The target is an Smr domain-containing protein from an unclassified Chloroflexota bacterium, and the sequence used here may be just one domain of it.

Target sequence: MRRKQRSKTLPSVIRTGIYSSESAGLELDLHRLTIDEALPKVDQFLYDAYVSRVYSVRIVHGKGTGVLRSAVRGYLPQHHLVKSFRLAGREEGGVGVTIVKLVDK

The site spans two helical stretches and a loop. One stretch presents L39, P40, D43, Q44, Y47, Y50 and V51, while the other runs from G74 to Q78 and leads into the loop of H79, H80 and L81.

The binder is an antibody Fv, and it starts as: VH: EVQLVESGGGLVQPGGSLRLSCAASGFTISDYKIHWVRQAPGKGLEWVASINVRHGVKYYADSVKGRFTISADTSKNTAYLQMNSLRAEDTAVYYCARSEKNLRLDYWGQGTLVTVSS VL: DIQMTQSPSSLSASVGDRVTITCRASQSIVEFLAWYQQKPGKAPKLLIYSADTLQSGVPSRFSGSRSGTDFTLTISSLQPEDFATYYCQQSGGTKWTFGQGTKVEIK

Folding the sequences together gives this model.
């Protein structure tokens, strides 16, 4: 599937310091993207979050067929800014969301 | 022993095309990123393109985007740079190099010369 | 894109001198900076990565440091074989960039 909207240079949802819970940090929504569209956006999002000194972020990939979820989660271990990641708990958006912790030196 | 060997350089006319190869040995390219870096005569190093071979994630310098395509063939343990619509300013020695994630370019090839001239 | 401003563009020094080369990133790259040495007609050789980690086999007279977006390569006692051009390179962003280089000449 190819998306025609190409003008975004930043994640569509950048919210810093919104509250003490990490579940409501910066969020990237990848719904309806192909893998080829999604992975570069993950790269840019993690970099933008890191530059903004936000070290806990959310990637919304959805449940769907699980293809996008698997691709994103298989990619994260290879990313130089990723410290760890886990699926979100029920109170954090559920299994359609991956919580990513960034290196914080 | 880790080695990278570039080939396919040569003389080409402006507007022409050339395909460079980067044959890897001593490691599996799908475990790394492969980069192309060029150096015009008497000038500094310029990063050109990269590929995360396992996941197919590619990036290009603005100076080559839309004209160059990086790719890899894991069965041949080889990366490629397809260069189209070549210009005189593309004249350079082209190196391939590898990186583990975004840490360092630890092994480089010897370079292959591309000359774009009438 | 992340710009790397490297200085000086050239310097002359004597064997035994302490040499310092600096790079400034236009935005944060954390520690994701490497230093390379290149001699004429040769491929670049990695010296330092992650700002301050010495590559295996590189002499200990080479060191790197970071202060925010400012990065420094230091050669504590310049040797005749250190006559070369030095480049910094950032890998913090999605596109990589090199500094413009510093030519070190032996007086």
């Amino acid at each position: 599937m190819r998306r025609k909207q190409r003008s975004k240079t930043l994640p569509s949802v950048i919210r810093t310091g919104i509250y003490s819970s990490e579940s409501a940090g910066l969020e990237l929504d990848l719904h309806r993207l192909t893998i080829d569209e999604a992975l570069p956006k993950v790269d840019q999002f993690l970099y933008d979050a890191y530059v903004s000194r936000v070290y806990s972020v959310r990637i919304v990939h959805g449940k769907g067929t699980g293809v996008l979820r698997s691709a994103v989660r298989g990619y994260l271990p290879q990313h130089h800014l990723v410290k760890s990641f886990r699926l979100a708990g029920r109170e954090e958006g559920g299994v359609g969301v991956t919580i990513v912790k960034l290196v914080d030196k | 022993e880790v080695q990278l060997v570039e080939s396919g350089g040569g003389l080409v006319q402006p507007g022409g095309s050339l395909r460079l190869s980067c044959a890897a040995s001593g490691f599996t390219i799908s475990d790394y990123k492969i980069h192309w870096v060029r150096q015009a005569p008497g000038k500094g190093l310029e990063w050109v393109a990269s590929i995360n071979v396992r996941h197919g994630v590619k990036y290009y310098a603005d100076s080559v985007k839309g004209r160059f395509t990086i790719s890899a063939d894991t069965s041949k343990n080889t990366a490629y740079l397809q260069m189209n619509s070549l210009r005189a300013e593309d004249t350079a020695v082209y190196y391939c190099a590898r990186s583990e994630k975004n840490l360092r370019l630890d092994y480089w090839g010897q370079g292959t010369l591309v000359t774009v001239s009438s | 894109d992340i710009q790397m401003t490297q200085s000086p563009s050239s310097l002359s020094a004597s064997v035994g001198d302490r040499v310092t080369i600096t790079c400034r990133a236009s935005q944060s790259i954390v520690e994701f900076l490497a230093w390379y040495q290149q001699k004429p007609g040769k491929a670049p050789k990695l010296l330092i990565y992650s700002a301050d980690t010495l590559q295996s086999g590189v002499p200990s007279r080479f060191s790197g440091s970071r202060s925010g977006t400012d990065f420094t390569l230091t050669i504590s006692s310049l040797q005749p074989e250190d006559f070369a051009t030095y480049y910094c390179q950032q890998s913090g962003g999605t596109k990589w960039t090199f500094g413009q280089g510093t030519k070190v000449e032996i007086k």

Binder residues are marked VH or VL and numbered sequentially along each chain; unmarked residues belong to the target. At the outset, CDR-H2 faces L39, D43 and Y75, CDR-H3 meets Q78 and H80, and VL reaches D43, Y47, Y50, H80 and L81. All structures and binding effects here are computed estimates that still await experimental testing.

## Mutant 1: VH Y59R

VH Y59R is a large predicted loss for binding. In the starting design, this CDR-H2 tyrosine lies against D43 and hydrogen-bonds to it. Arginine might seem a natural partner for an aspartate, but the mutant cannot be placed reliably on the target, so there are no new contacts to interpret.

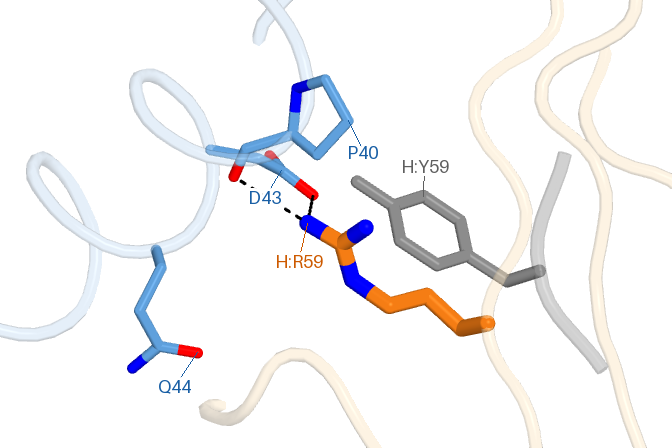
VH Y59R near target P40, D43 and Q44, with the old side chain gray, the new one orange and target residues blue. Only one of the repeated predictions is pictured each time, with dashes for its possible hydrogen bonds; a bond that most other predictions lack is treated as absent in the text.

## Mutant 2: VH Y59Q

Computed scoring places VH Y59Q below the running best, still the starting design. Glutamine keeps a hydrogen bond to D43 but gives up the ring's packing, and VL Q27 loses its hydrogen bond to Y47. A polar tip alone seems unable to replace tyrosine.

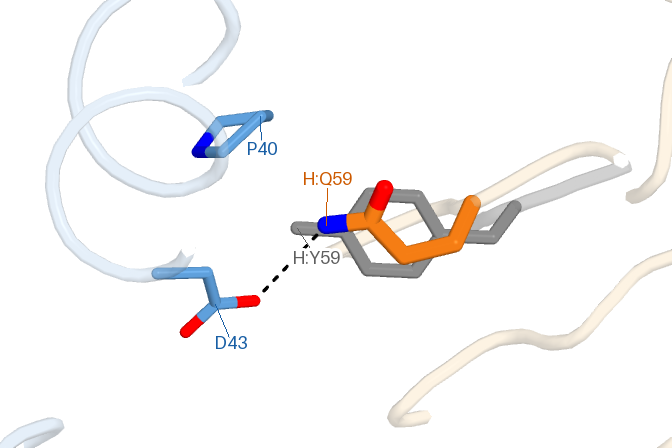
VH Y59Q beside target P40 and D43.

## Mutant 3: VL T94N

Relative to the running best, VL T94N makes the predicted interaction stronger. The CDR-L3 threonine rests against D43, whereas asparagine hydrogen-bonds to Q44. Amides pair well because each can both donate and accept, and this probably outweighs the loss of VL I2's packing on Y47. The change is carried forward.

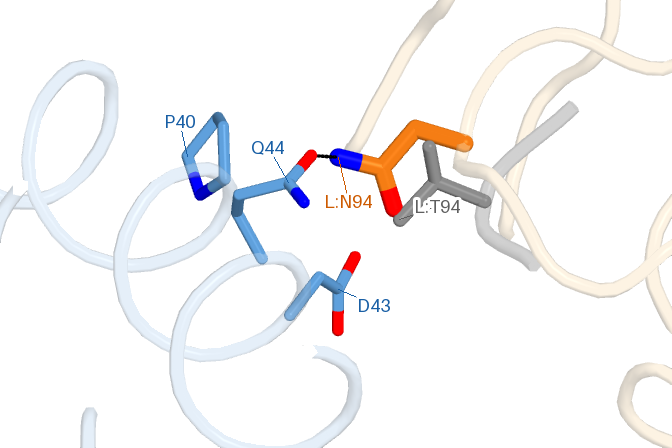
VL T94N with target P40, D43 and Q44.

## Mutant 4: VH Y59R

VH Y59R, now alongside VL N94, is a predicted loss for binding. Arginine replaces tyrosine's hydrogen bond with a salt bridge to D43 and a hydrogen bond to the P40 backbone. Meanwhile, VL E31 loses contact with K105, and VL F32 with L81. Attractive local chemistry may come at the expense of fit elsewhere.

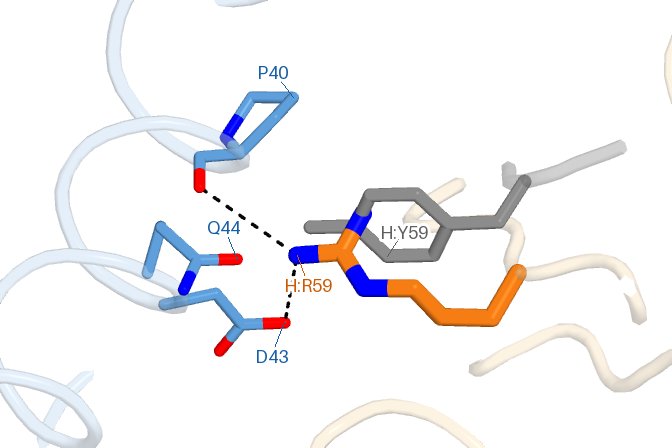
VH Y59R among target P40, D43 and Q44.

## Mutant 5: VL N94R

Computed scoring puts VL N94R far below the running best. The hydrogen bond to Q44 disappears and arginine lies against Y47 instead, while VL E31 and VL F32 come away from K105 and L81, respectively. The long side chain appears to overshoot the partner that asparagine reaches.

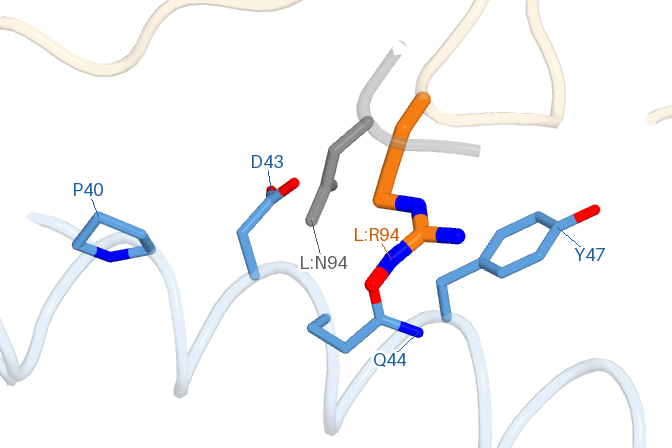
VL N94R with target P40, D43, Q44 and Y47.

## Mutant 6: VH H55K

VH H55K makes the predicted interaction much weaker than that of the running best. The CDR-H2 histidine sits against L39 and Y75, and with lysine no dependable binding geometry emerges. A flexible, charged chain is plausibly a poor substitute for a ring on this largely nonpolar patch.

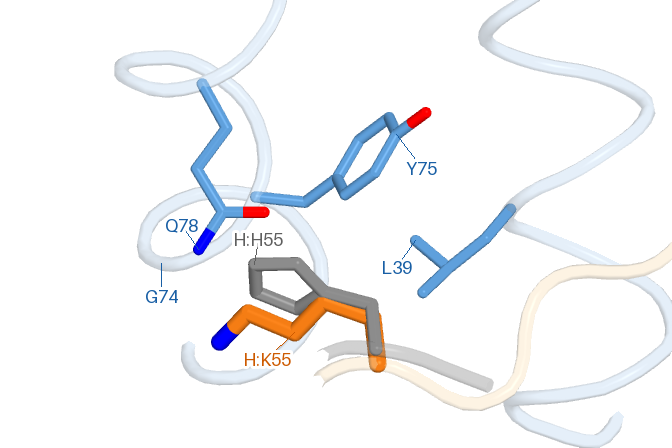
VH H55K near target L39, G74, Y75 and Q78.

## Mutant 7: VH H55F

VH H55F is a predicted gain for binding. Phenylalanine keeps histidine's contacts with L39 and Y75 and also covers G74. Having no side chain, glycine leaves a stretch of helix surface open, which a larger, more hydrophobic ring seems well suited to cover. VH F55 joins VL N94 in the running best.

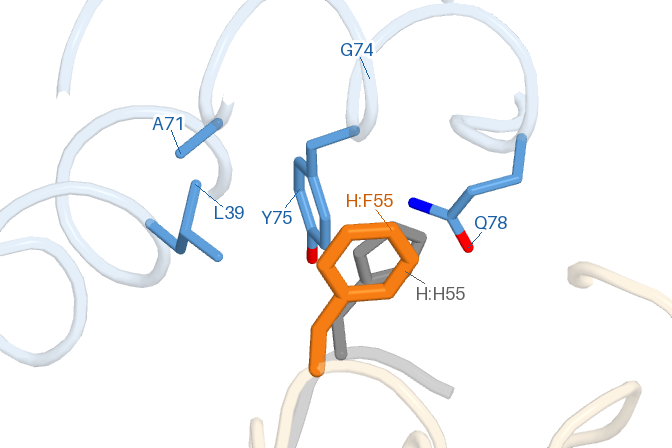
VH H55F with target L39, A71, G74, Y75 and Q78.

## Mutant 8: VL N94D

In the computed comparison, VL N94D falls below the running best. Asparagine only grazes D43 and Q44 in this model, while aspartate presses against D43, bringing like charges together. The side chains are nearly the same shape, so repulsion is the likely cost.

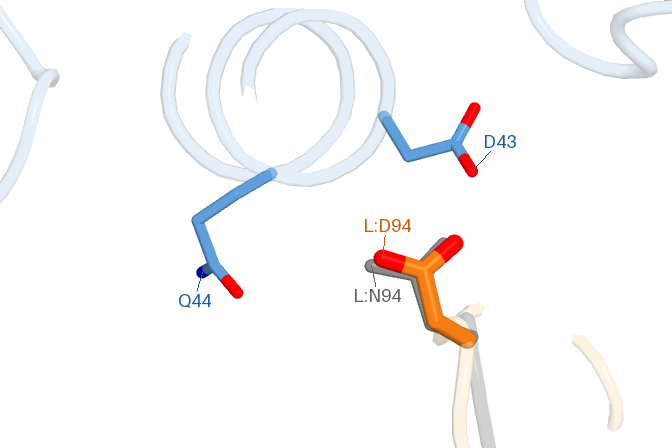
VL N94D beside target D43 and Q44.

## Mutant 9: VH V57R

Relative to the running best, VH V57R makes the predicted interaction far weaker. This CDR-H2 valine nestles against L39 and Y75, and the arginine mutant yields no trustworthy placement on the target. A long, charged side chain probably fits badly in this small hydrophobic space.

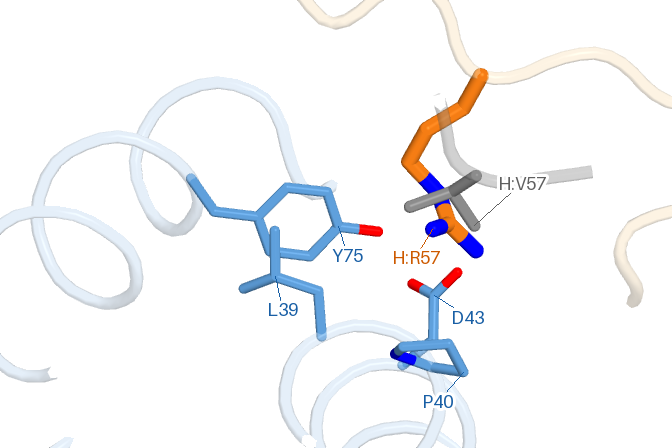
VH V57R near target L39, P40, D43 and Y75.

## Mutant 10: VH E100K

VH E100K is a predicted gain for binding. Neither glutamate nor lysine at this CDR-H3 position touches the target consistently. Elsewhere, VH L103 now packs against H80 and VL E31 hydrogen-bonds to Y50. The charge reversal may alter how the loops settle, though the contacts do not reveal how. The running best now carries VH H55F + VH E100K + VL T94N.

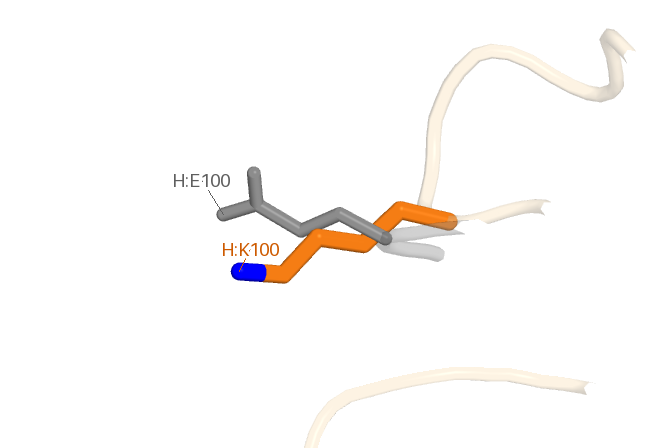
VH E100K, with no target residue close enough to be drawn.

## Mutant 11: VH V57M

Computed scoring places VH V57M far below the running best. Methionine retains valine's contacts with L39 and Y75 and adds P40, so the contacts alone do not explain the drop. Perhaps the position needs valine's compact, branched shape as well as its hydrophobicity.

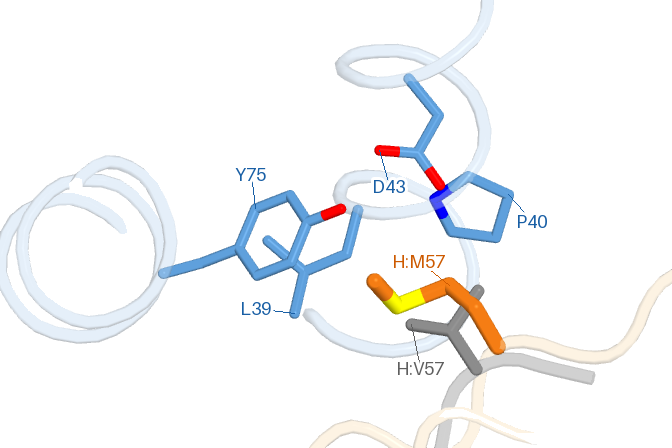
VH V57M with target L39, P40, D43 and Y75.

## Mutant 12: VH L103M

VH L103M leaves the predicted interaction neither stronger nor weaker than that of the running best. Both side chains lie against H80, suggesting that this CDR-H3 position tolerates some variation in nonpolar shape. VH Y59 gains packing on D43 and VH K101 on H79, without evident benefit. Leucine stays.

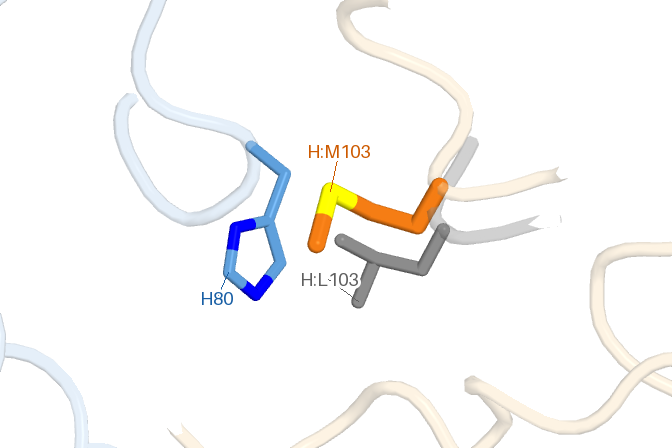
VH L103M beside target H80.

## Mutant 13: VH Y59R

VH Y59R, made in the current running best, is a large predicted loss for binding. In place of tyrosine's hydrogen bond, arginine packs against D43 and forms a salt bridge with it. However, VH N52 loses its hydrogen bond to Q78, and both VL E31 and VL F32 let go of Y50. Again, the charge pair seems not to repay the disturbance elsewhere.

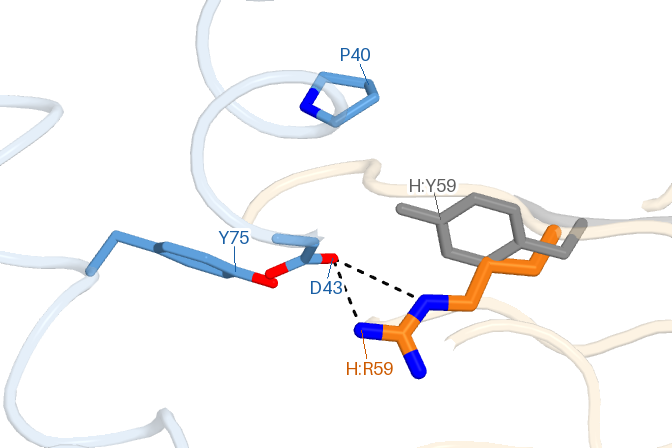
VH Y59R with target P40, D43 and Y75.

## Mutant 14: VL N94Y

Computed scoring puts VL N94Y below the running best. Tyrosine trades the hydrogen bond to Q44 for packing against Q44 and Y47. VL I2 and VL Q27 engage Y47, and VH Y59 packs on D43, but VL S28 loses its backbone hydrogen bond to Y47, and VL E31 and VL F32 leave Y50. The bulky ring appears to rearrange the CDR-L1 contacts unfavorably.

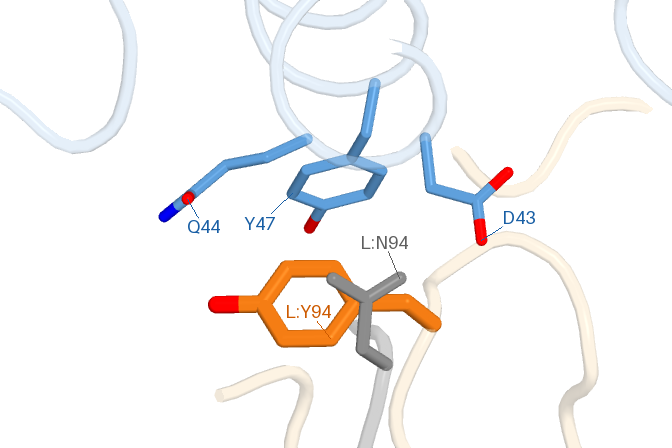
VL N94Y with target D43, Q44 and Y47.

## Mutant 15: VH F55M

Relative to the running best, VH F55M makes the predicted interaction much weaker. Phenylalanine here covers G74, Y75 and Q78, whereas methionine touches L39 and Y75, and VH R54 picks up contact with Q78. Taken with the histidine and lysine results, this suggests that a flat ring matters, beyond hydrophobicity alone.

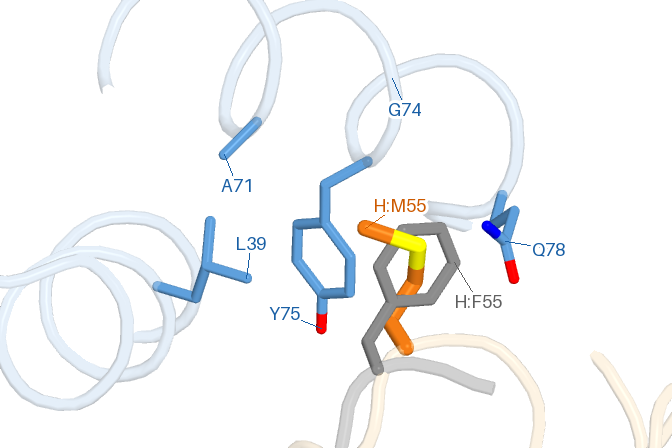
VH F55M near target L39, A71, G74, Y75 and Q78.

## Mutant 16: VH Y59L

VH Y59L is a large predicted loss for binding. Leucine cannot hydrogen-bond to D43 and makes no lasting target contact, and the binder shifts position. VH N102 gains a hydrogen bond to H80, and VL I2 and VL Q27 meet Y47, but VH L103 leaves H80, and VL S28 and VL E31 lose their hydrogen bonds to Y47 and Y50. Tyrosine may help set the orientation of the whole Fv.

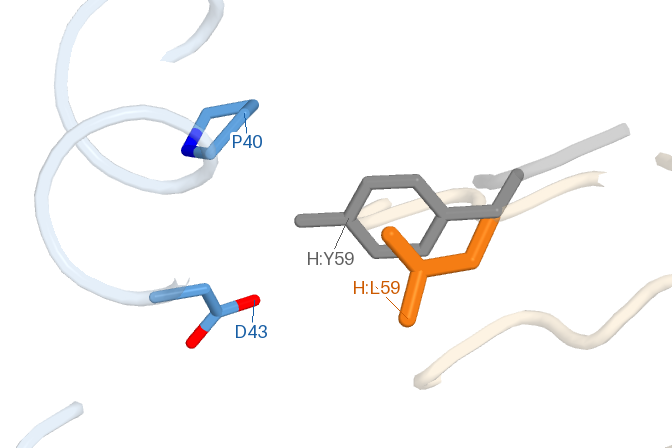
VH Y59L beside target P40 and D43.

## Mutant 17: VH V57N

In the computed comparison, VH V57N lands below the running best. Asparagine keeps valine's contacts with L39 and Y75, reaches P40, and hydrogen-bonds to D43 and Y75. VL N94 also switches its hydrogen bond from Q44 to the P40 backbone. The new bonds may not repay the cost of stripping water from an amide where nonpolar valine fits.

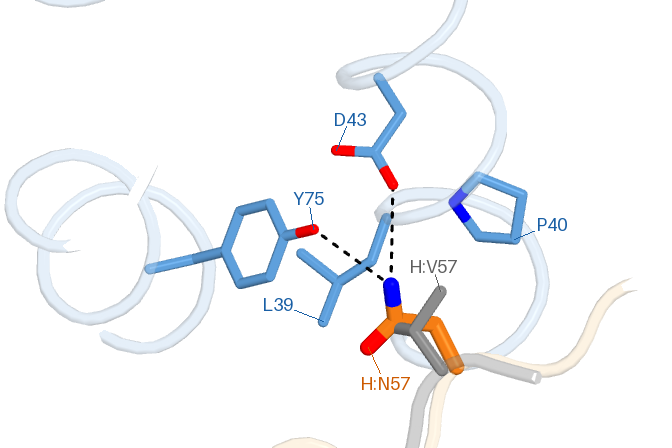
VH V57N with target L39, P40, D43 and Y75.

## The resulting design

The best design overall carries VH H55F + VH E100K + VL T94N. It is predicted to bind far better than the starting design, and its interface is modelled with confidence.

Its sequence is: VH: EVQLVESGGGLVQPGGSLRLSCAASGFTISDYKIHWVRQAPGKGLEWVASINVRFGVKYYADSVKGRFTISADTSKNTAYLQMNSLRAEDTAVYYCARSKKNLRLDYWGQGTLVTVSS VL: DIQMTQSPSSLSASVGDRVTITCRASQSIVEFLAWYQQKPGKAPKLLIYSADTLQSGVPSRFSGSRSGTDFTLTISSLQPEDFATYYCQQSGGNKWTFGQGTKVEIK

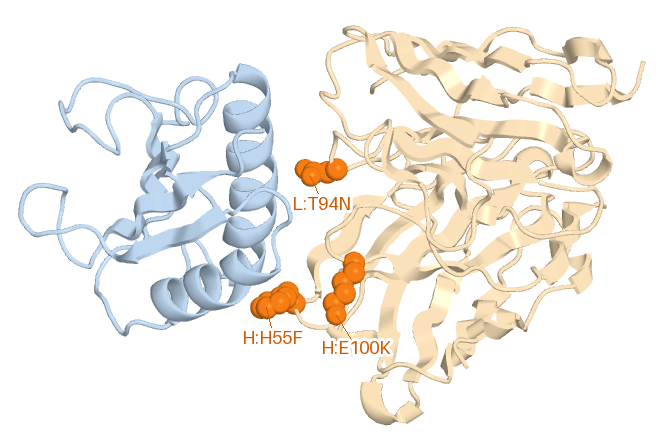
The whole final complex, with the target pale blue, the binder pale orange and side chains that differ from the start shown as orange spheres.

## What this target wants

In CDR-H2, the predictions favor a hydrophobic aromatic ring at VH 55 over G74, Y75 and Q78, compact valine at VH 57 against L39 and Y75, and tyrosine at VH 59 hydrogen-bonding to D43. At VL 94 they favor a short, neutral amide facing Q44. At VH 100 they prefer lysine to glutamate, apparently for an indirect reason, while leucine and methionine serve about equally at VH 103 against H80.

The rest of the modelled interface rests on positions not varied here. VH N52 hydrogen-bonds to Q78, and VH K101 packs on Q78 while bonding to the P77 backbone. In CDR-L1, the VL S28 backbone bonds to Y47 and VL E31 to Y50, while VL V30 and VL F32 together cover Y50, V51, H80 and L81.

The predictions disfavor long, flexible side chains at VH 55 and VH 57, a polar amide at VH 57, and acidic or bulky residues at VL 94. They also disfavor every replacement tried for VH Y59, even arginine with its salt bridge to D43. Here, a side chain that suits the local shape and preserves the surrounding interface tends to fare better than one that simply adds contacts.